The target is a bacterial 7,8-dihydroneopterin aldolase.

Target sequence: MDKVFIRGLEVLTTIGVYEWEKGIRQKLCFDLEMGFDNRPAAATDDINLALDYATLSRKICDHASSKVVELVETMAEQVAMLILADERVQWVKVTLTKPGAVPNAAGVGVEILRHRTPAASAC

Starting minibinder sequence: GLSMEETFLKAMEEAKKILSSDEADQELVNSANRAHFYIRQAKSKKAMERARRALEEFIELVKKKLQ

Everything said here about binding, structures and outcomes alike, comes from computation rather than measurement.

In the first round, does changing the binder by Leu19→Tyr/Tyr38→Arg leave the target bound more firmly than the starting design does?

Prediction: No, less firmly. Leu19, in the binder's first helix, rests against the target's Ile24 and shares a backbone hydrogen bond with the target's Arg25. Tyrosine keeps the Ile24 contact but loses that bond. In the second helix, Arg38 only grazes the target's Pro103, where Tyr38 offers a ring to lie against. The binder's Gln26 also loses its hydrogen bond to the backbone of the target's Pro99. Either change could be responsible, and the starting design stays.

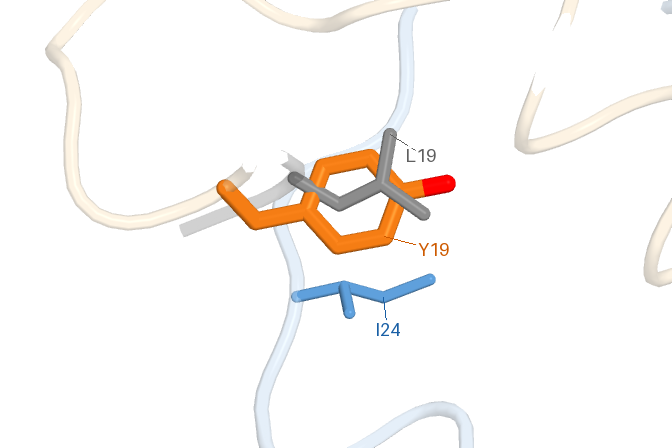
Leu19→Tyr beside the target's Ile24, with the old side chain in gray, the new one in orange and target residues in blue. These views use one predicted model apiece and draw its polar contacts as dashes; a bond that most other predictions lack is treated as absent in the text.

Should the His36→Met variant be considered a downgrade from the best design so far?

Prediction: Yes, a downgrade. His36, in the second helix, sits against the target's Tyr18 and Trp20 and hydrogen-bonds to Trp20. Methionine merely brushes Trp20, and a new contact between the binder's Phe37 and the target's Val102 does not compensate. This aromatic patch seems to suit a flat, polar ring better than a flexible, oily chain, so His36 remains.

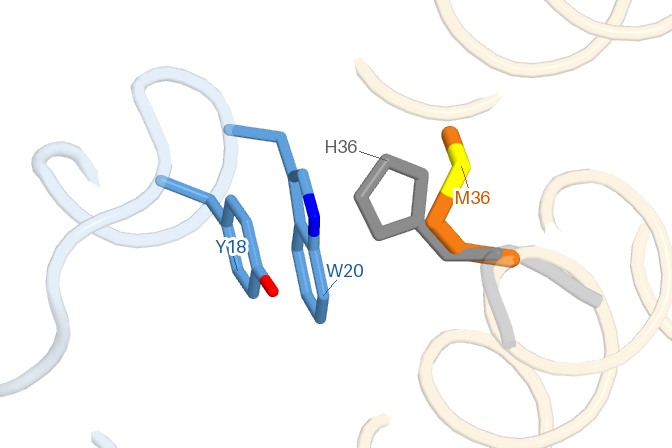
His36→Met with the target's Tyr18 and Trp20.

If we make Met12→Leu/Leu19→Val, do we lose predicted affinity?

Prediction: Yes, it falls. Met12, in the first helix, spans the target's Trp20 and Ile24, while the shorter leucine reaches only Trp20. Val19 keeps the Ile24 contact and the backbone bond to Arg25, but the binder's Gln26 shifts its hydrogen bond from the target's Pro99 to the backbone of Lys27. Trimming these hydrophobic side chains may loosen the fit around Ile24, though this round cannot separate their effects. Neither is kept.

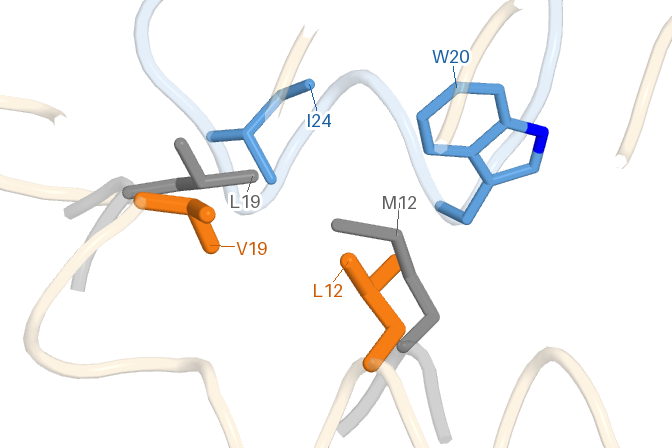
Met12→Leu/Leu19→Val with the target's Trp20 and Ile24.

Briefly, what does Leu19→Phe/Phe37→Tyr do to modelled binding?

Prediction: It impairs it. Like tyrosine before it, Phe19 touches the target's Ile24 but gives up the backbone bond to Arg25. The binder's Met12 and Lys16 lose touch with Ile24, and its Gln26 again moves from Pro99 to Lys27. In the second helix, Tyr37 lies on the target's Pro103 as Phe37 does. The contacts suggest that a ring at position 19 displaces the first helix, although the change at 37 may contribute. Both are dropped.

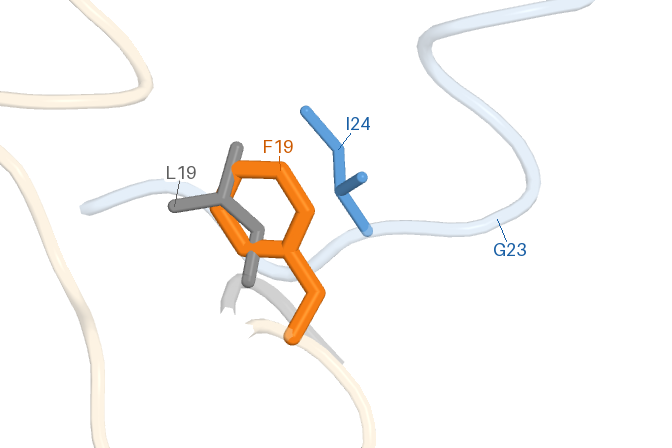
Leu19→Phe with the target's Gly23 and Ile24.

Is Phe8→Gln expected to hold the target more firmly than the best design so far does?

Prediction: No, far less firmly. Phe8, early in the first helix, presses against the target's Trp20. With glutamine there, no reliable bound arrangement emerges, so there are no new contacts to inspect. A polar amide is probably a poor substitute for a hydrophobic ring against tryptophan. Phe8 stays.

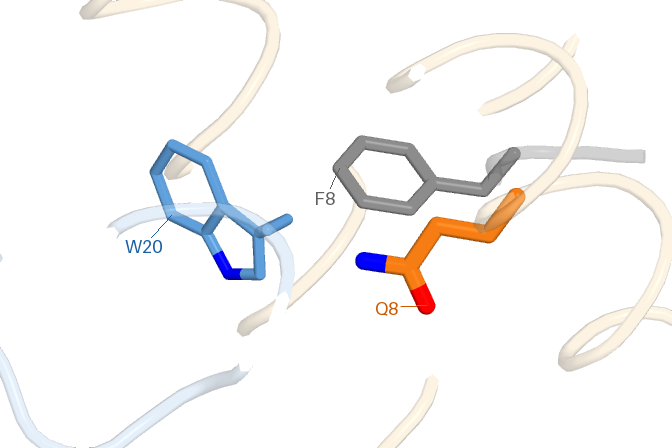
Phe8→Gln with the target's Trp20.

Would Met12→Trp count as a predicted step down?

Prediction: Yes, a large one. Methionine touches both Trp20 and Ile24 of the target, whereas the tryptophan variant cannot be placed on the target with confidence. A slender chain can bend to fit between these residues, and a rigid double ring may simply be too big. The change is discarded.

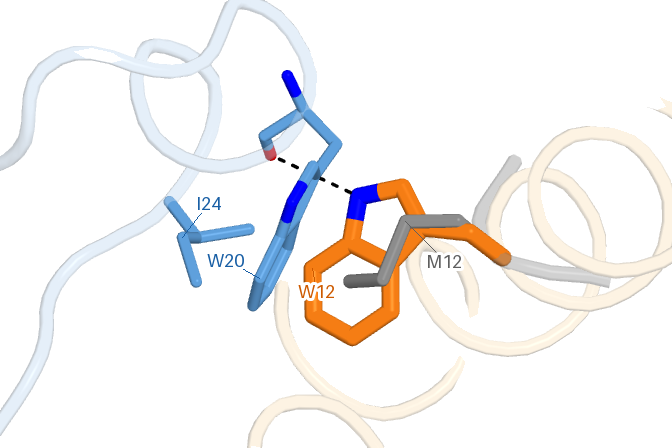
Met12→Trp with the target's Trp20 and Ile24.

Does Asp22→Gln cost any computed affinity?

Prediction: No, affinity is about the same. Asp22, in the loop between the binder's helices, forms a salt bridge with the target's Arg25. Neutral glutamine gives that up and makes only glancing contact with the target's Leu12, while the binder's Lys16 slips off Ile24. The salt bridge appears dispensable, perhaps because water competes for the charges. With no gain, Asp22 is retained.

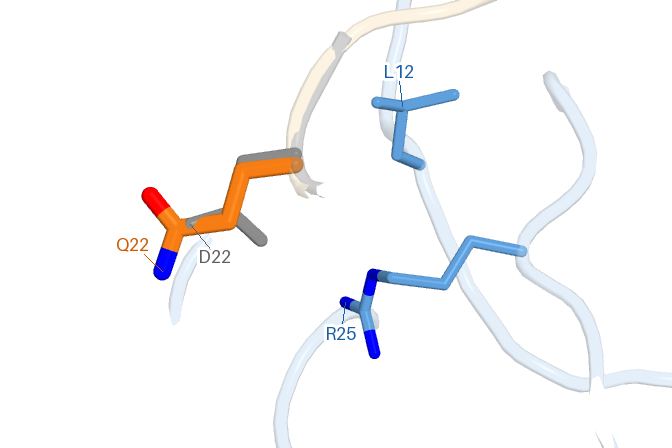
Asp22→Gln with the target's Leu12 and Arg25.

How does Phe8→Ala/Tyr38→Glu affect binding in the model?

Prediction: It weakens it. The original rings cover the target's Trp20 and Pro103 respectively, and neither replacement keeps a steady contact with the target. The binder's Arg40, in the second helix, also loses its hydrogen bond to the target's Tyr18. Alanine is probably too short and glutamate too polar to replace the lost ring surfaces, but their shares of the loss are unknown. Neither is carried forward.

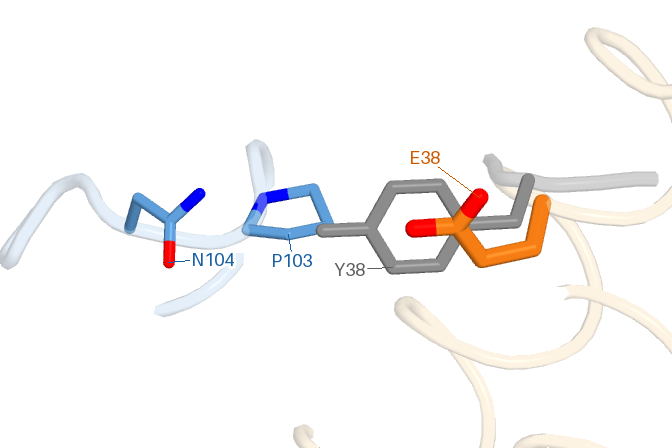
Tyr38→Glu with the target's Pro103 and Asn104.

Does Leu19→Val on its own give a firmer predicted grip on the target?

Prediction: No, a looser one. Valine preserves leucine's contact with the target's Ile24 and the backbone bond to Arg25, so the differences lie elsewhere. The binder's Lys16 leaves Ile24, its Asn33 gains contact with Trp20 but stops packing on Gly100, and its Gln26 trades Pro99 for Lys27. Leucine's shape seems to set how the whole binder sits, and it stays. Valine alone is enough to hurt, which leaves the effect of the earlier Met12→Leu unresolved.

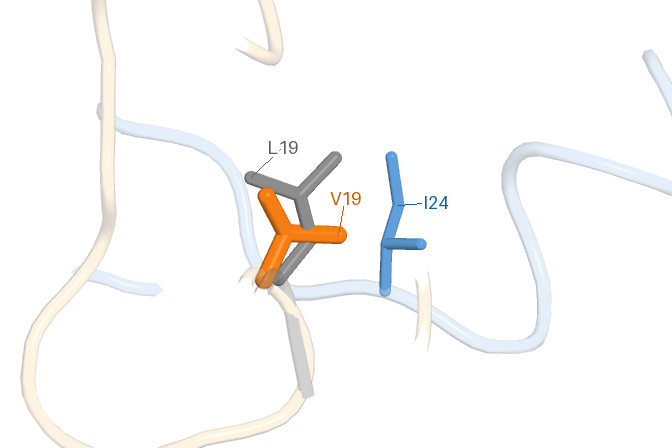
Leu19→Val with the target's Ile24.

Should Phe8→Tyr/Leu19→Gly be regarded as a downgrade in modelled binding?

Prediction: Yes, a severe one. The original residues meet the target's Trp20 and Ile24 respectively, but the variant yields no trustworthy complex. Glycine removes the side chain at 19 and tends to destabilize helices, while tyrosine adds a hydroxyl to a hydrophobic contact. Either could matter, and both are set aside.

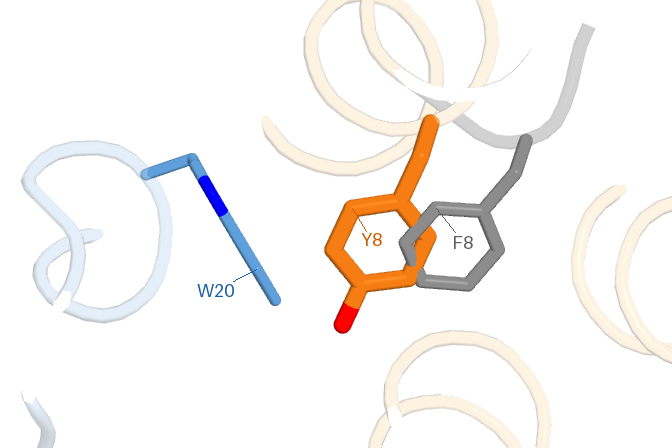
Phe8→Tyr with the target's Trp20.

If we make Gln26→Phe/Tyr38→Phe in the binder, is affinity expected to fall?

Prediction: Yes, it falls. The binder's Gln26, near the start of the second helix, hydrogen-bonds to the backbone of the target's Pro99. Phenylalanine can lean on that proline but cannot make the bond. Phe38 still covers the target's Pro103, while the binder's Asn33 stops packing on Gly100. The missing hydrogen bond is a plausible cause, though losing the hydroxyl at 38 is not tested separately. The starting design remains the best so far.

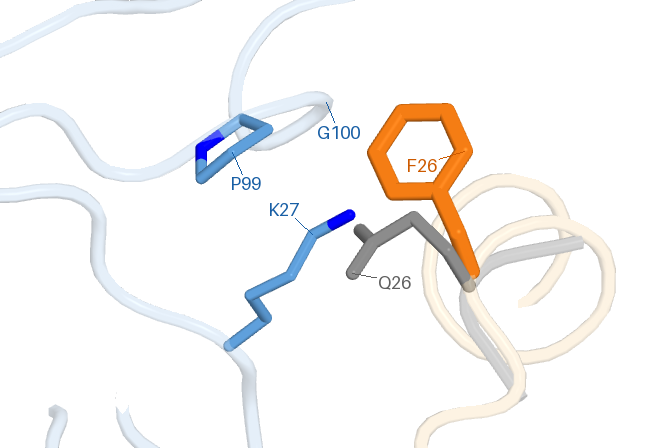
The binder's Gln26→Phe with the target's Lys27, Pro99 and Gly100.

In short, what does Asn33→His/Arg34→Lys mean for predicted binding?

Prediction: It improves it. Asn33, in the second helix, lies against the target's Gly100 and Ala101 and hydrogen-bonds to the Gly100 backbone. Histidine gives up that bond but keeps both neighbours, reaches the target's Trp20 and Glu21, and hydrogen-bonds to the target's Gln26. Lys34 rests on the target's Pro103 much as arginine does. A polar ring bridging the Trp20 helix and the Gly100 loop could explain the gain, but neither change is tested alone. Both are carried forward as the best design so far.

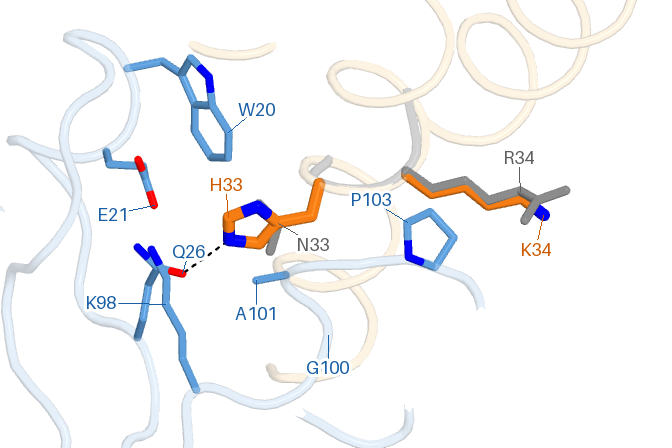
Asn33→His/Arg34→Lys with the target's Trp20, Glu21, Gln26, Gly100, Ala101 and Pro103.

Does adding Ser20→Pro/Ala24→Tyr to this design leave the target bound more firmly in the model?

Prediction: No, less firmly. Ser20, in the binder's first helix, only skims the target's Gly23, Ile24 and Arg25, and proline makes no lasting contact. In the binder's loop, Tyr24 extends alanine's contact with the target's Leu12 to its Gln26 and Lys27. However, the binder's Leu19 loses its backbone bond to Arg25, and the binder's Gln26 loses its bond to Pro99. Proline may distort the helix, or tyrosine may push the binder out of position. Neither is adopted.

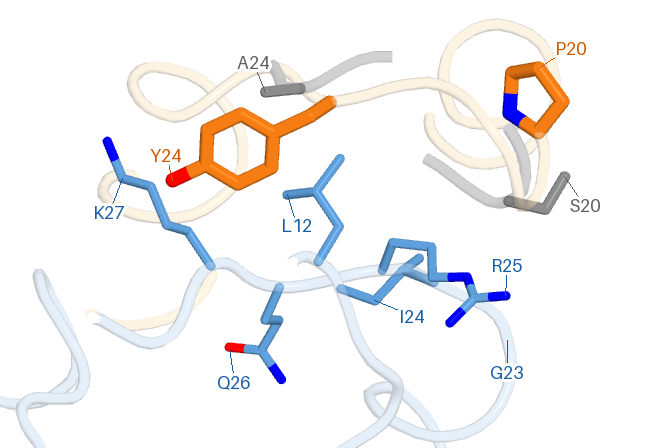
Ser20→Pro/Ala24→Tyr with the target's Leu12, Gly23, Ile24, Arg25, Gln26 and Lys27.

Is Lys16→Arg a predicted downgrade from the best design so far?

Prediction: No, essentially a lateral move. Lys16, in the first helix, lies along the target's Gly23 and Ile24, and arginine does the same. Both are long and positively charged, and neither forms a salt bridge here, so they probably serve equally well as packing surfaces. Lysine stays for this round.

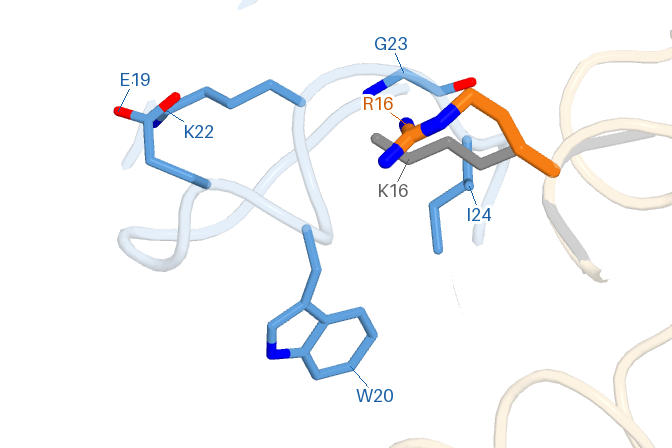
Lys16→Arg with the target's Gly23 and Ile24.

If we make Met12→Tyr/Lys16→His, do we lose computed affinity?

Prediction: Yes, it falls sharply. Tyr12 keeps methionine's contacts with the target's Trp20 and Ile24 and adds a hydrogen bond to the Trp20 backbone. His16 hydrogen-bonds to the backbone of the target's Gly23 but no longer packs along Gly23 and Ile24 as lysine does. These contacts do not readily explain so large a drop. Crowding at position 12 would fit the tryptophan result, but histidine may share the blame. Both changes are dropped.

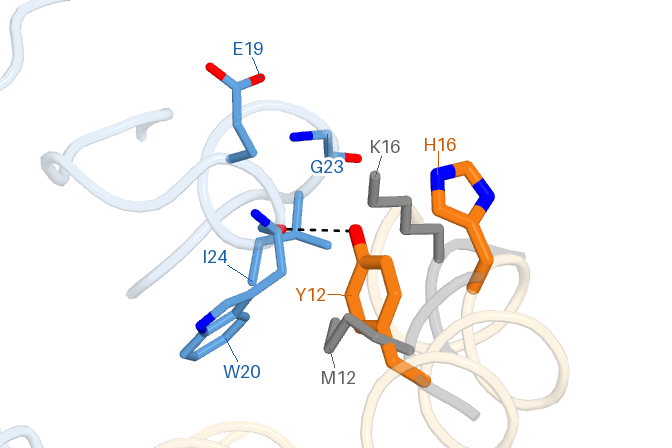
Met12→Tyr/Lys16→His with the target's Trp20, Gly23 and Ile24.

Briefly, how does Lys16→Gln bear on modelled binding?

Prediction: It improves it. Glutamine lies along the target's Gly23 and Ile24 just as lysine does, and the only other difference is that the binder's Ala24 loses contact with the target's Leu12. The contacts therefore leave the gain unexplained. Since arginine behaves like lysine, one possibility is that this spot prefers a flexible side chain without a positive charge. The change is kept.

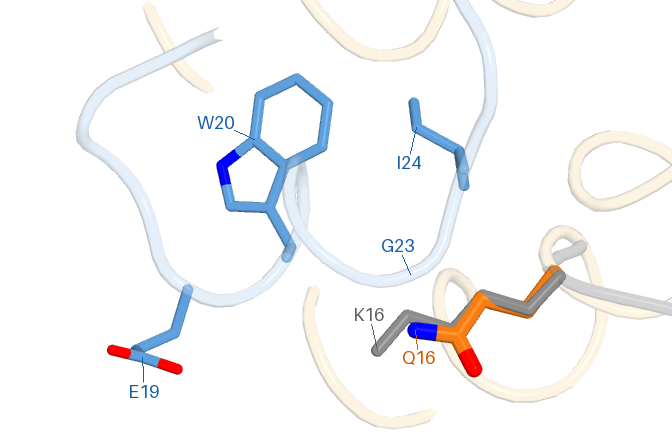
Lys16→Gln with the target's Gly23 and Ile24.

The best design overall carries Lys16→Gln/Asn33→His/Arg34→Lys. It is predicted to bind far better than the starting design, through a confidently modelled interface.

Final sequence: GLSMEETFLKAMEEAQKILSSDEADQELVNSAHKAHFYIRQAKSKKAMERARRALEEFIELVKKKLQ

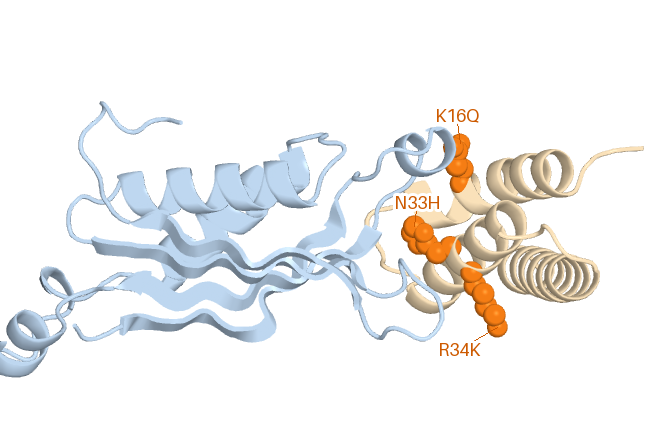
The whole final complex, with the target in pale blue, the binder in pale orange and the side chains that differ from the start as orange spheres.

Against this target, the predictions favor a close hydrophobic fit around its Trp20 and Ile24. The binder's first helix supplies this with phenylalanine at 8, slender methionine at 12 and leucine at 19, whose backbone also bonds to the target's Arg25. Neutral glutamine is preferred over lysine or arginine at 16. The binder's Leu9, Val29 and Ala32 and its Arg40 also line the interface, but are never varied.

In the second helix, the predictions favor side chains that can hydrogen-bond: glutamine at 26 for the target's Pro99 backbone, histidine at 36 for its Tyr18 and Trp20 patch, and histidine at 33, tested only with Lys34, between its Trp20 and Gly100. The best design also keeps rings at 37 and 38 against the target's Pro103, whereas the salt bridge from position 22 appears optional.

The predictions disfavor glutamine at 8, tryptophan at 12, valine at 19 and methionine at 36. On the less direct evidence of paired changes, they also disfavor rings or glycine at 19, tyrosine at 12, charged residues at 38 and proline at 20. Added contacts are no guarantee of better predicted binding, especially when they come at the cost of the hydrogen bonds to the backbone of the target's Arg25 and Pro99.